# Design review: a nanobody against a CobQ/CobB/MinD/ParA domain protein

The nanobody covered an acidic helix and the neighbouring, more hydrophobic surface of a CobQ/CobB/MinD/ParA nucleotide binding domain-containing protein from Actinomycetes. All structures and binding outcomes described here were computed, and none was measured.

Target sequence: MLTSIAFANLKPGTGKTTTAVLTAYALYLRGWPVTLADCDPAGSALAWSDEVGGFPFDVVGLPTKDAGRRLPKIARDTIAVADTPQAEDHGAIVRSVLREVDETTITVAPSTIEIERTSGIADLLEEVAEVRRAPGRVAVLLNRVVGSARSGRDAREALVGLGYEVLGPEIPRREVYALAYGAVPRIAPGDPFDLLAEAYLKRAGLPMTGPAEVSA

Starting nanobody: QVQLVESGGGLVQAGGSLRLSCAASERLYYGYRMGWFRQAPGKEREFVAAIRLLGGKTDYADSVKGRFTISRDNNKNTISLQMNSLKPEDTAVYYCAAGRARRDPYVPENYEHWGQGTQVTVSS

Structure prediction before any mutation:
Amino acid sequence: MLTSIAFANLKPGTGKTTTAVLTAYALYLRGWPVTLADCDPAGSALAWSDEVGGFPFDVVGLPTKDAGRRLPKIARDTIAVADTPQAEDHGAIVRSVLREVDETTITVAPSTIEIERTSGIADLLEEVAEVRRAPGRVAVLLNRVVGSARSGRDAREALVGLGYEVLGPEIPRREVYALAYGAVPRIAPGDPFDLLAEAYLKRAGLPMTGPAEVSA
Amino acid sequence: QVQLVESGGGLVQAGGSLRLSCAASERLYYGYRMGWFRQAPGKEREFVAAIRLLGGKTDYADSVKGRFTISRDNNKNTISLQMNSLKPEDTAVYYCAAGRARRDPYVPENYEHWGQGTQVTVSS
Repeated sequence: MLTSIAFANLKPGTGKTTTAVLTAYALYLRGWPVTLADCDPAGSALAWSDEVGGFPFDVVGLPTKDAGRRLPKIARDTIAVADTPQAEDHGAIVRSVLREVDETTITVAPSTIEIERTSGIADLLEEVAEVRRAPGRVAVLLNRVVGSARSGRDAREALVGLGYEVLGPEIPRREVYALAYGAVPRIAPGDPFDLLAEAYLKRAGLPMTGPAEVSA
Repeated sequence: QVQLVESGGGLVQAGGSLRLSCAASERLYYGYRMGWFRQAPGKEREFVAAIRLLGGKTDYADSVKGRFTISRDNNKNTISLQMNSLKPEDTAVYYCAAGRARRDPYVPENYEHWGQGTQVTVSS
């Protein structure tokens, strides 16, 4: 794997699957080879790919407790993006993936309840840390940010106060993202997901443009 | 190797306040906690307070609850211990420590890194 990114949360409703798919697309559109691992037994990312006639990168179902062990071979020579199930319901799958990936991203909406509930995912991350060979990276992605800068700033400050690294890019609450499932993703340069892909490439020490774009 | 350096110790009258700090030489792994132990002459080292580096969950010894507050500076690899309503029995060398967050915070052997200690003396 060139690098690996897992999207995780404790509970449903944070936009994790949409975030994983659009991030994979944004990396692909920058010319990187991508593998999207659908580790959720619900299979939503895989179903989305089928609905649109296939994504232009590999999508592989891995809803098993050995997903992390299998991921390096399946995603060989690509950027791996893993969509994990809710840790509350499928902790064995989530732990397996989080033991393997270089980057764990926690999707959080900017509300007091969502921020307070991060304690459960912190416990899971600490448990994984006991068994990892290397520490890996952990960061929060603020999702569904309303245009008011106040709530986003307050959430960021609270999460930093709890010890989280918070990614610079934020995903705004937009109808296009809420309705994205089942449609072909459209990500222009400068889109929030394009900026997020740029952030992941910088964190991994990879070029902003992959080898495929150079051939054009 | 991580180095822990305490500061802020000193002499204070009973009922007074003091703030200890502990700086780590590098950012600790997110699966760690940092905390404080203390040791009075002729006594065993005892747990005072600890804070998890992820999520900020705290633990306190019963003898200091309500009087001491542990906190962290997220940008400087530093924790602090605000000590209020100090008593002569709080007189000790205070040690900063760091260890894995999933281990019992009360057990000194669960801490992998230790500071040199700072003296706190509470006079009558």

The target helix carried D123, E126, E127 and E130, with loops around P135 and L162 nearby. Numbering is sequential along each chain and follows no antibody scheme. Each variant changed the parent, meaning the best nanobody so far.

## 1. Y29N/K57R/R102F/Y106S

Y29 in CDR1 rested on target A129 and P135, and R102 in CDR3 on E126, E127 and E130. K57 (CDR2) and Y106 (CDR3) had no steady partners. Should these changes be made, the prediction ran, recognition of the target would improve, and the variant became the parent.

R57 formed a salt bridge with target D123, N29 kept P135, F102 kept E127 and E130, and S106 stayed free. The new charge pair plausibly helped, although no change was isolated.

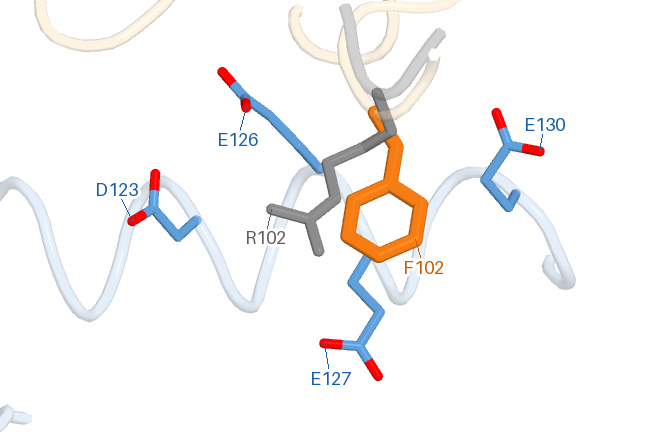
R102F beside target D123, E126, E127 and E130, with the old side chain gray, the new one orange and target residues blue. These views use one predicted model apiece and draw its polar contacts as dashes; the description keeps to bonds found in a majority of the models.

## 2. N29A/Y30Q/G31R/R100N

In CDR1, N29 touched target P135, G31 grazed A129, and Y30 lay against L125, P135 and V138 while hydrogen bonding to the G136 backbone. R100 in CDR3 met target E130. The changes greatly weakened predicted binding. No reliable pose emerged, so loss of the aromatic ring or of the charge at 100 were only possible causes.

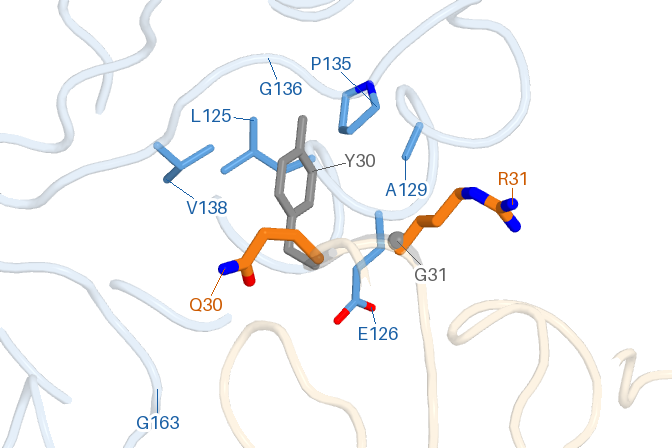
Y30Q and G31R laid onto the parent's pose, near target L125, A129, P135 and V138.

## 3. G56A

G56 in CDR2 shared a backbone hydrogen bond with target L162. Engineered into the parent, G56A roughly preserved predicted binding and was not adopted. Alanine kept the bond and added packing against L162, suggesting that a methyl group fitted but offered little.

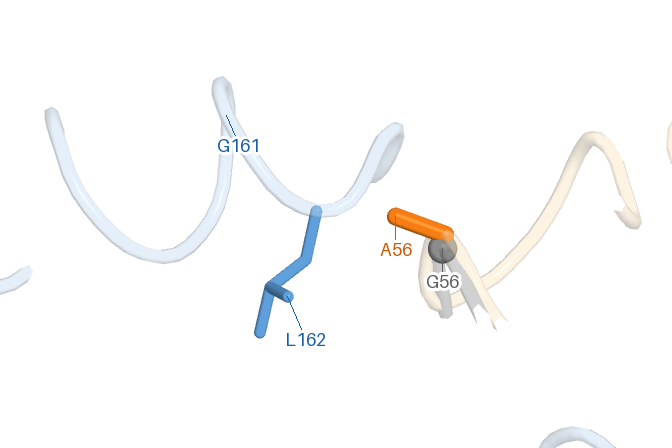
G56A beside target G161 and L162.

## 4. N29S/L53W/R103K/V107A

N29 touched target P135, and L53 in CDR2 brushed L162 and G163. In CDR3, R103 formed a salt bridge with target E130, while V107 had no steady contact. With these changes, recognition was expected to deteriorate sharply. The nanobody could not be placed confidently; tryptophan may have crowded CDR2, but the cause remained unresolved.

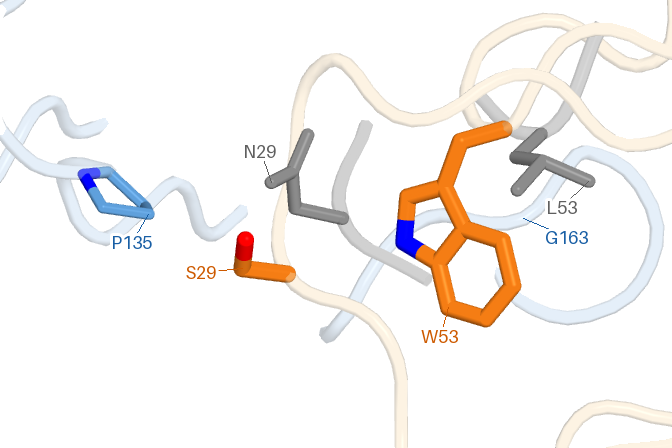
N29S and L53W with target P135 and G163.

## 5. G31A

G31 made only glancing contact with target A129. G31A strengthened predicted binding and was carried forward. A31 still only grazed A129, while binder F102 gained contact with target E126. The local contacts did not explain the gain, though alanine may have steadied CDR1 by restricting its backbone.

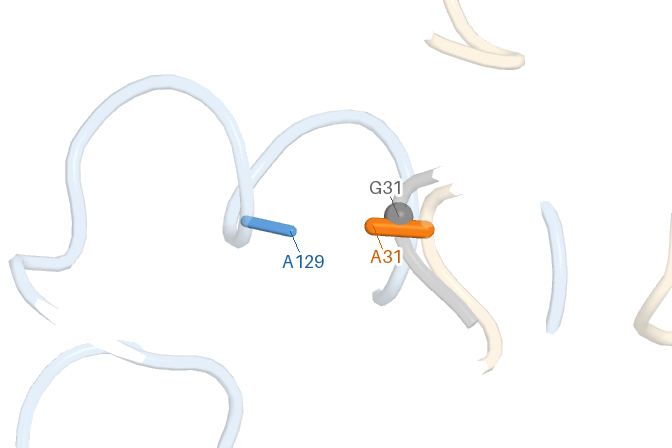
G31A beside target A129.

## 6. R100K

In this parent, R100 lightly touched target A129 and E130. Once introduced, R100K left modelled binding about the same, and arginine was retained. K100 settled against E130, suggesting that either long, positive side chain suited this end of the acidic helix.

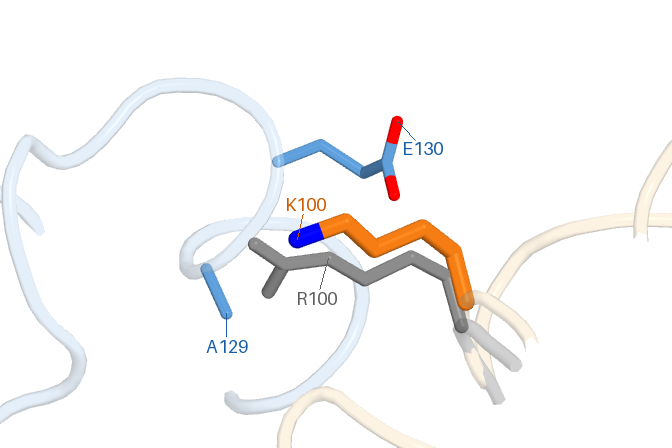
R100K beside target A129 and E130.

## 7. R52I

R52 in CDR2 formed salt bridges with target D123 and E126. Should isoleucine replace it, recognition was predicted to deteriorate severely. No dependable pose was found. A short, branched hydrocarbon cannot pair with carboxylates, so the change probably removed an electrostatic anchor.

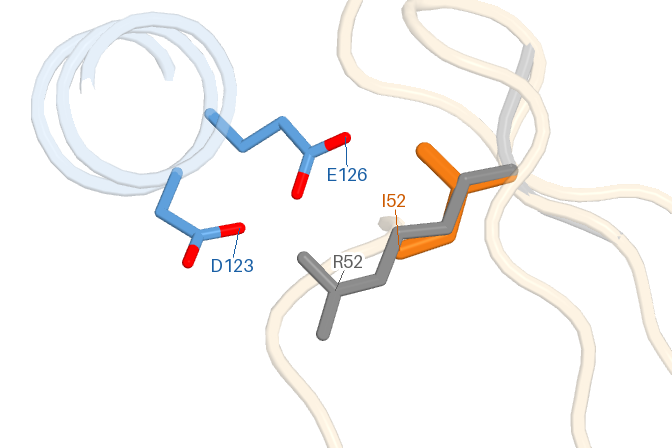
R52I laid onto the parent's pose, with target D123 and E126.

## 8. L28I/N29S/A31G/L53W

L28 in CDR1 had no steady partner, N29 touched target P135, A31 grazed A129, and L53 brushed L162 and G163. The combination greatly weakened computed binding and left the pose uncertain. It undid the favorable G31A and shared N29S/L53W with variant 4, casting suspicion on that pair without separating its members.

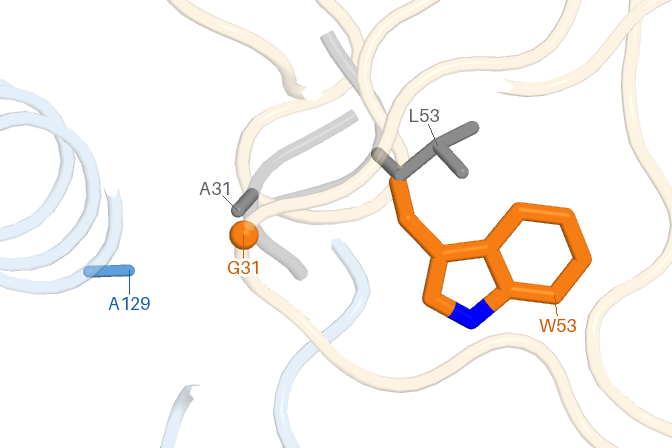
L53W and A31G, with target A129.

## 9. R52I/G55S/A101V/R103P

R52 paired with target D123 and E126, and G55 bonded backbone to backbone with L162. In CDR3, A101 rested on target E126 and R103 paired with E130. Built into the parent, these changes loosened predicted binding drastically. No credible pose remained. R52I had been very damaging alone, so the other changes could not be judged.

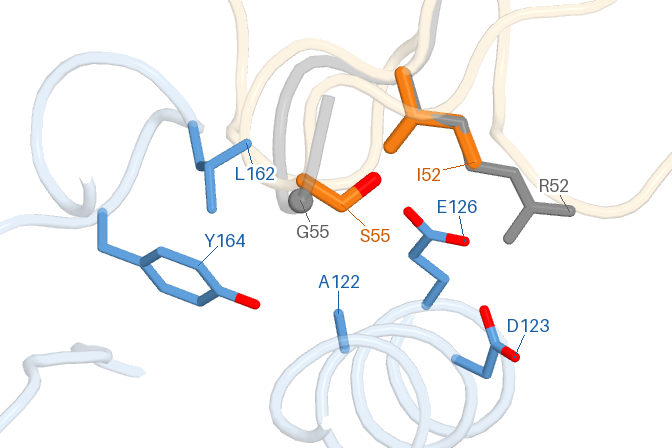
R52I and G55S laid onto the parent's pose, near target D123, E126 and L162.

## 10. R100N

R100 lay just within reach of target A129 and E130. With asparagine there, recognition was expected to deteriorate greatly.

N100 had no steady contact, and the pose shifted. Binder R27 gained hydrogen bonds to the target backbone at G163 and Y164, but R52 lost its D123 salt bridge and G55 its L162 bond. Since lysine had been tolerated, length or positive charge at 100 probably helped orient the nanobody.

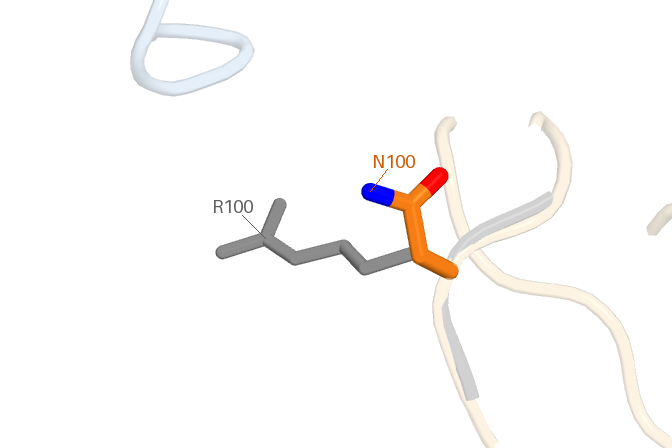
R100N with the parent laid onto the new pose, and no target residue close enough to draw.

## 11. Y30H

Y30 lay against target L125, P135 and V138. Y30H weakened predicted binding. Histidine touched the same residues, so the contacts alone gave no explanation; its smaller, more polar ring may have covered this hydrophobic patch less well.

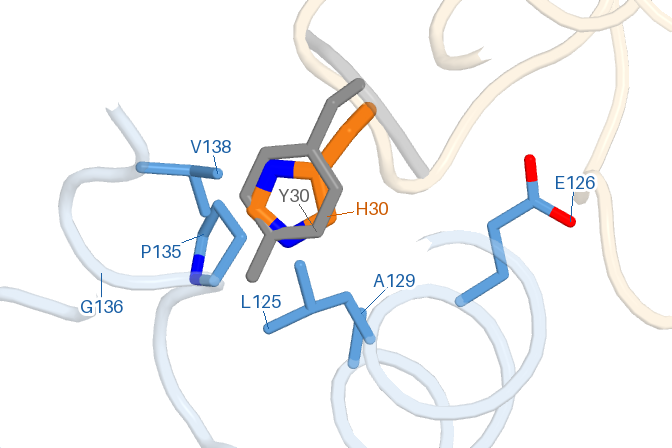
Y30H among target L125, P135, G136 and V138.

## 12. Y30G/R52Y/R100D/F102W

Y30 covered the target's hydrophobic patch, R52 paired with D123 and E126, R100 grazed A129 and E130, and F102 lay along E126, E127 and E130. Engineered into the parent, the set severely loosened modelled binding. No pose was convincing, plausibly because a packing ring and two positive charges were lost while an aspartate arrived near the acidic helix.

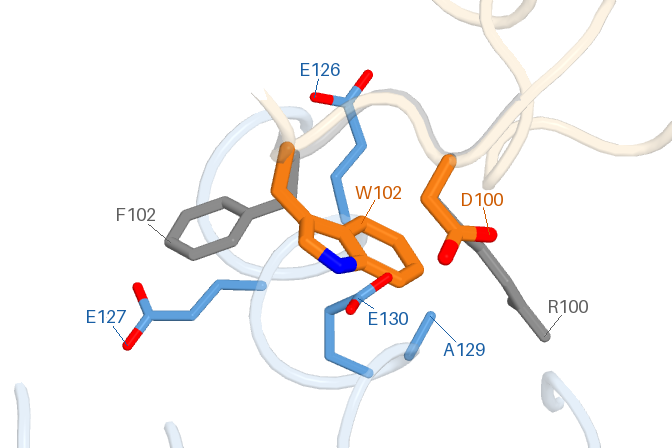
F102W and R100D laid onto the parent's pose, with target E126, E127, A129 and E130.

## 13. N29K

N29 rested against target P135. Should lysine take its place, recognition was predicted to deteriorate. K29 still touched P135, leaving the loss unexplained by contacts. Its charge had no acidic partner there, which may have made it a liability.

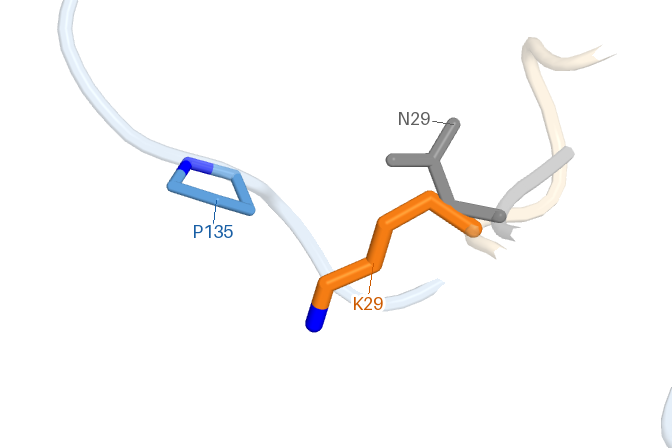
N29K beside target P135.

## 14. L53H

L53 only skimmed target L162 and G163. L53H strengthened predicted binding, and this variant became the parent. H53 touched those residues just as lightly, but binder L54 gained packing with target V138, and binder R57 a salt bridge with E126. The benefit therefore seemed indirect, perhaps through better seating of CDR2.

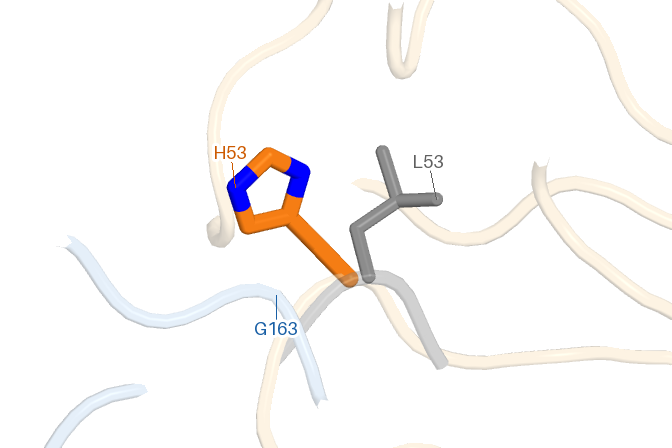
L53H beside target G163.

## 15. Y30F/A101S/F102R/R103K

Y30 covered the target's hydrophobic patch and bonded to the G136 backbone. A101 touched target E126, F102 spanned E126, E127 and E130, and R103 paired with E130. Placed in the parent, these changes greatly loosened computed binding.

F30, lacking the hydroxyl, kept only V138, and S101 scarcely reached E126. R102 formed a salt bridge with E130, but K103 disengaged and binder R100 lost its own bridge. Several modest chemical changes may have added up.

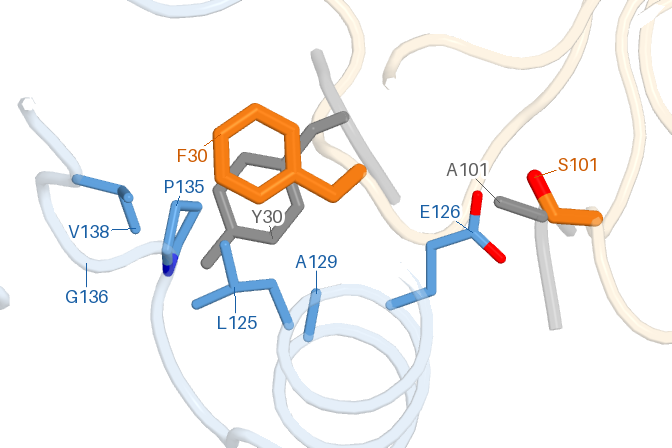
Y30F and A101S near target L125, E126, G136 and V138.

## 16. L54E/G56R/R100S/F102W

L54 nestled against target A122, V138 and Y164, and G56 bonded to L162. R100 engaged target E130 and the A129 backbone, while F102 lay along the helix glutamates. With these changes, recognition was expected to deteriorate steeply. No trustworthy pose resulted. Placing glutamate on a hydrophobic surface and removing R100 were both plausible causes.

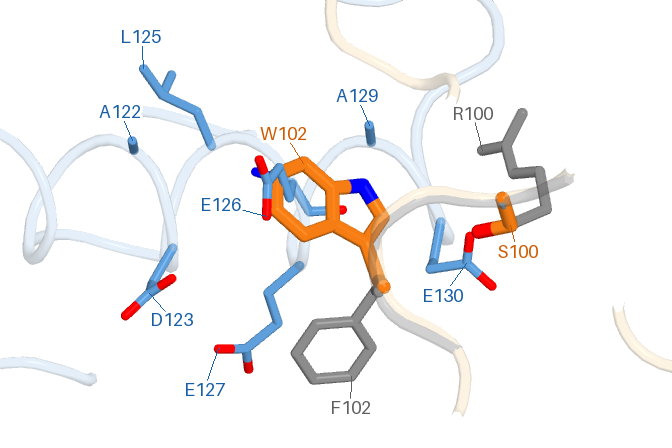
F102W and R100S laid onto the parent's pose, near target E126, E127, A129 and E130.

## The resulting design and the target's preferences

Variant 14 was the best overall, carrying Y29N/G31A/L53H/K57R/R102F/Y106S. Its predicted binding was far better than that of the starting nanobody, with moderate confidence in the interface.

Final nanobody: QVQLVESGGGLVQAGGSLRLSCAASERLNYAYRMGWFRQAPGKEREFVAAIRHLGGRTDYADSVKGRFTISRDNNKNTISLQMNSLKPEDTAVYYCAAGRAFRDPSVPENYEHWGQGTQVTVSS

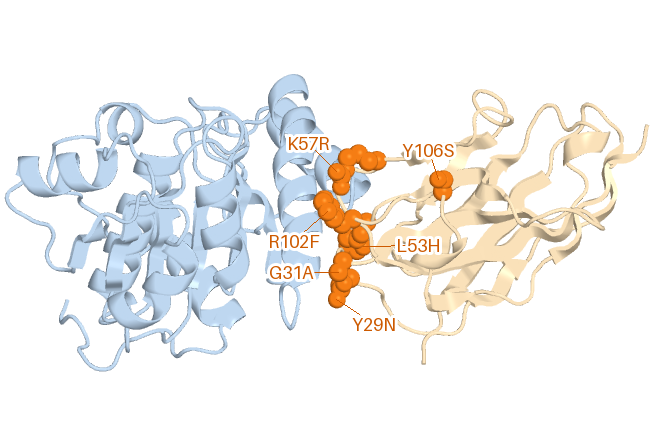
The final complex, with the target pale blue, the nanobody pale orange and side chains differing from the start as orange spheres.

The predictions favored long, positive side chains facing the acidic helix: binder R52 and R57 at target D123 and E126, and R100 and R103 at E130. Lysine also served at 100. Binder A101 and F102 lay along that helix, while Y30 and L54 covered the hydrophobic surface around target V138. The backbones of G55 and G56 held target L162. Alanine at 31 and histidine at 53 were favored despite little direct contact.

The clearest changes to avoid, on these predictions, were R52I and R100N, followed by Y30H and N29K. Positive charge thus appeared useful where it could reach an acidic partner. Tryptophan at 53 or 102 and lysine at 103 occurred only in poorly faring combinations, so they warranted caution without being individually ruled out.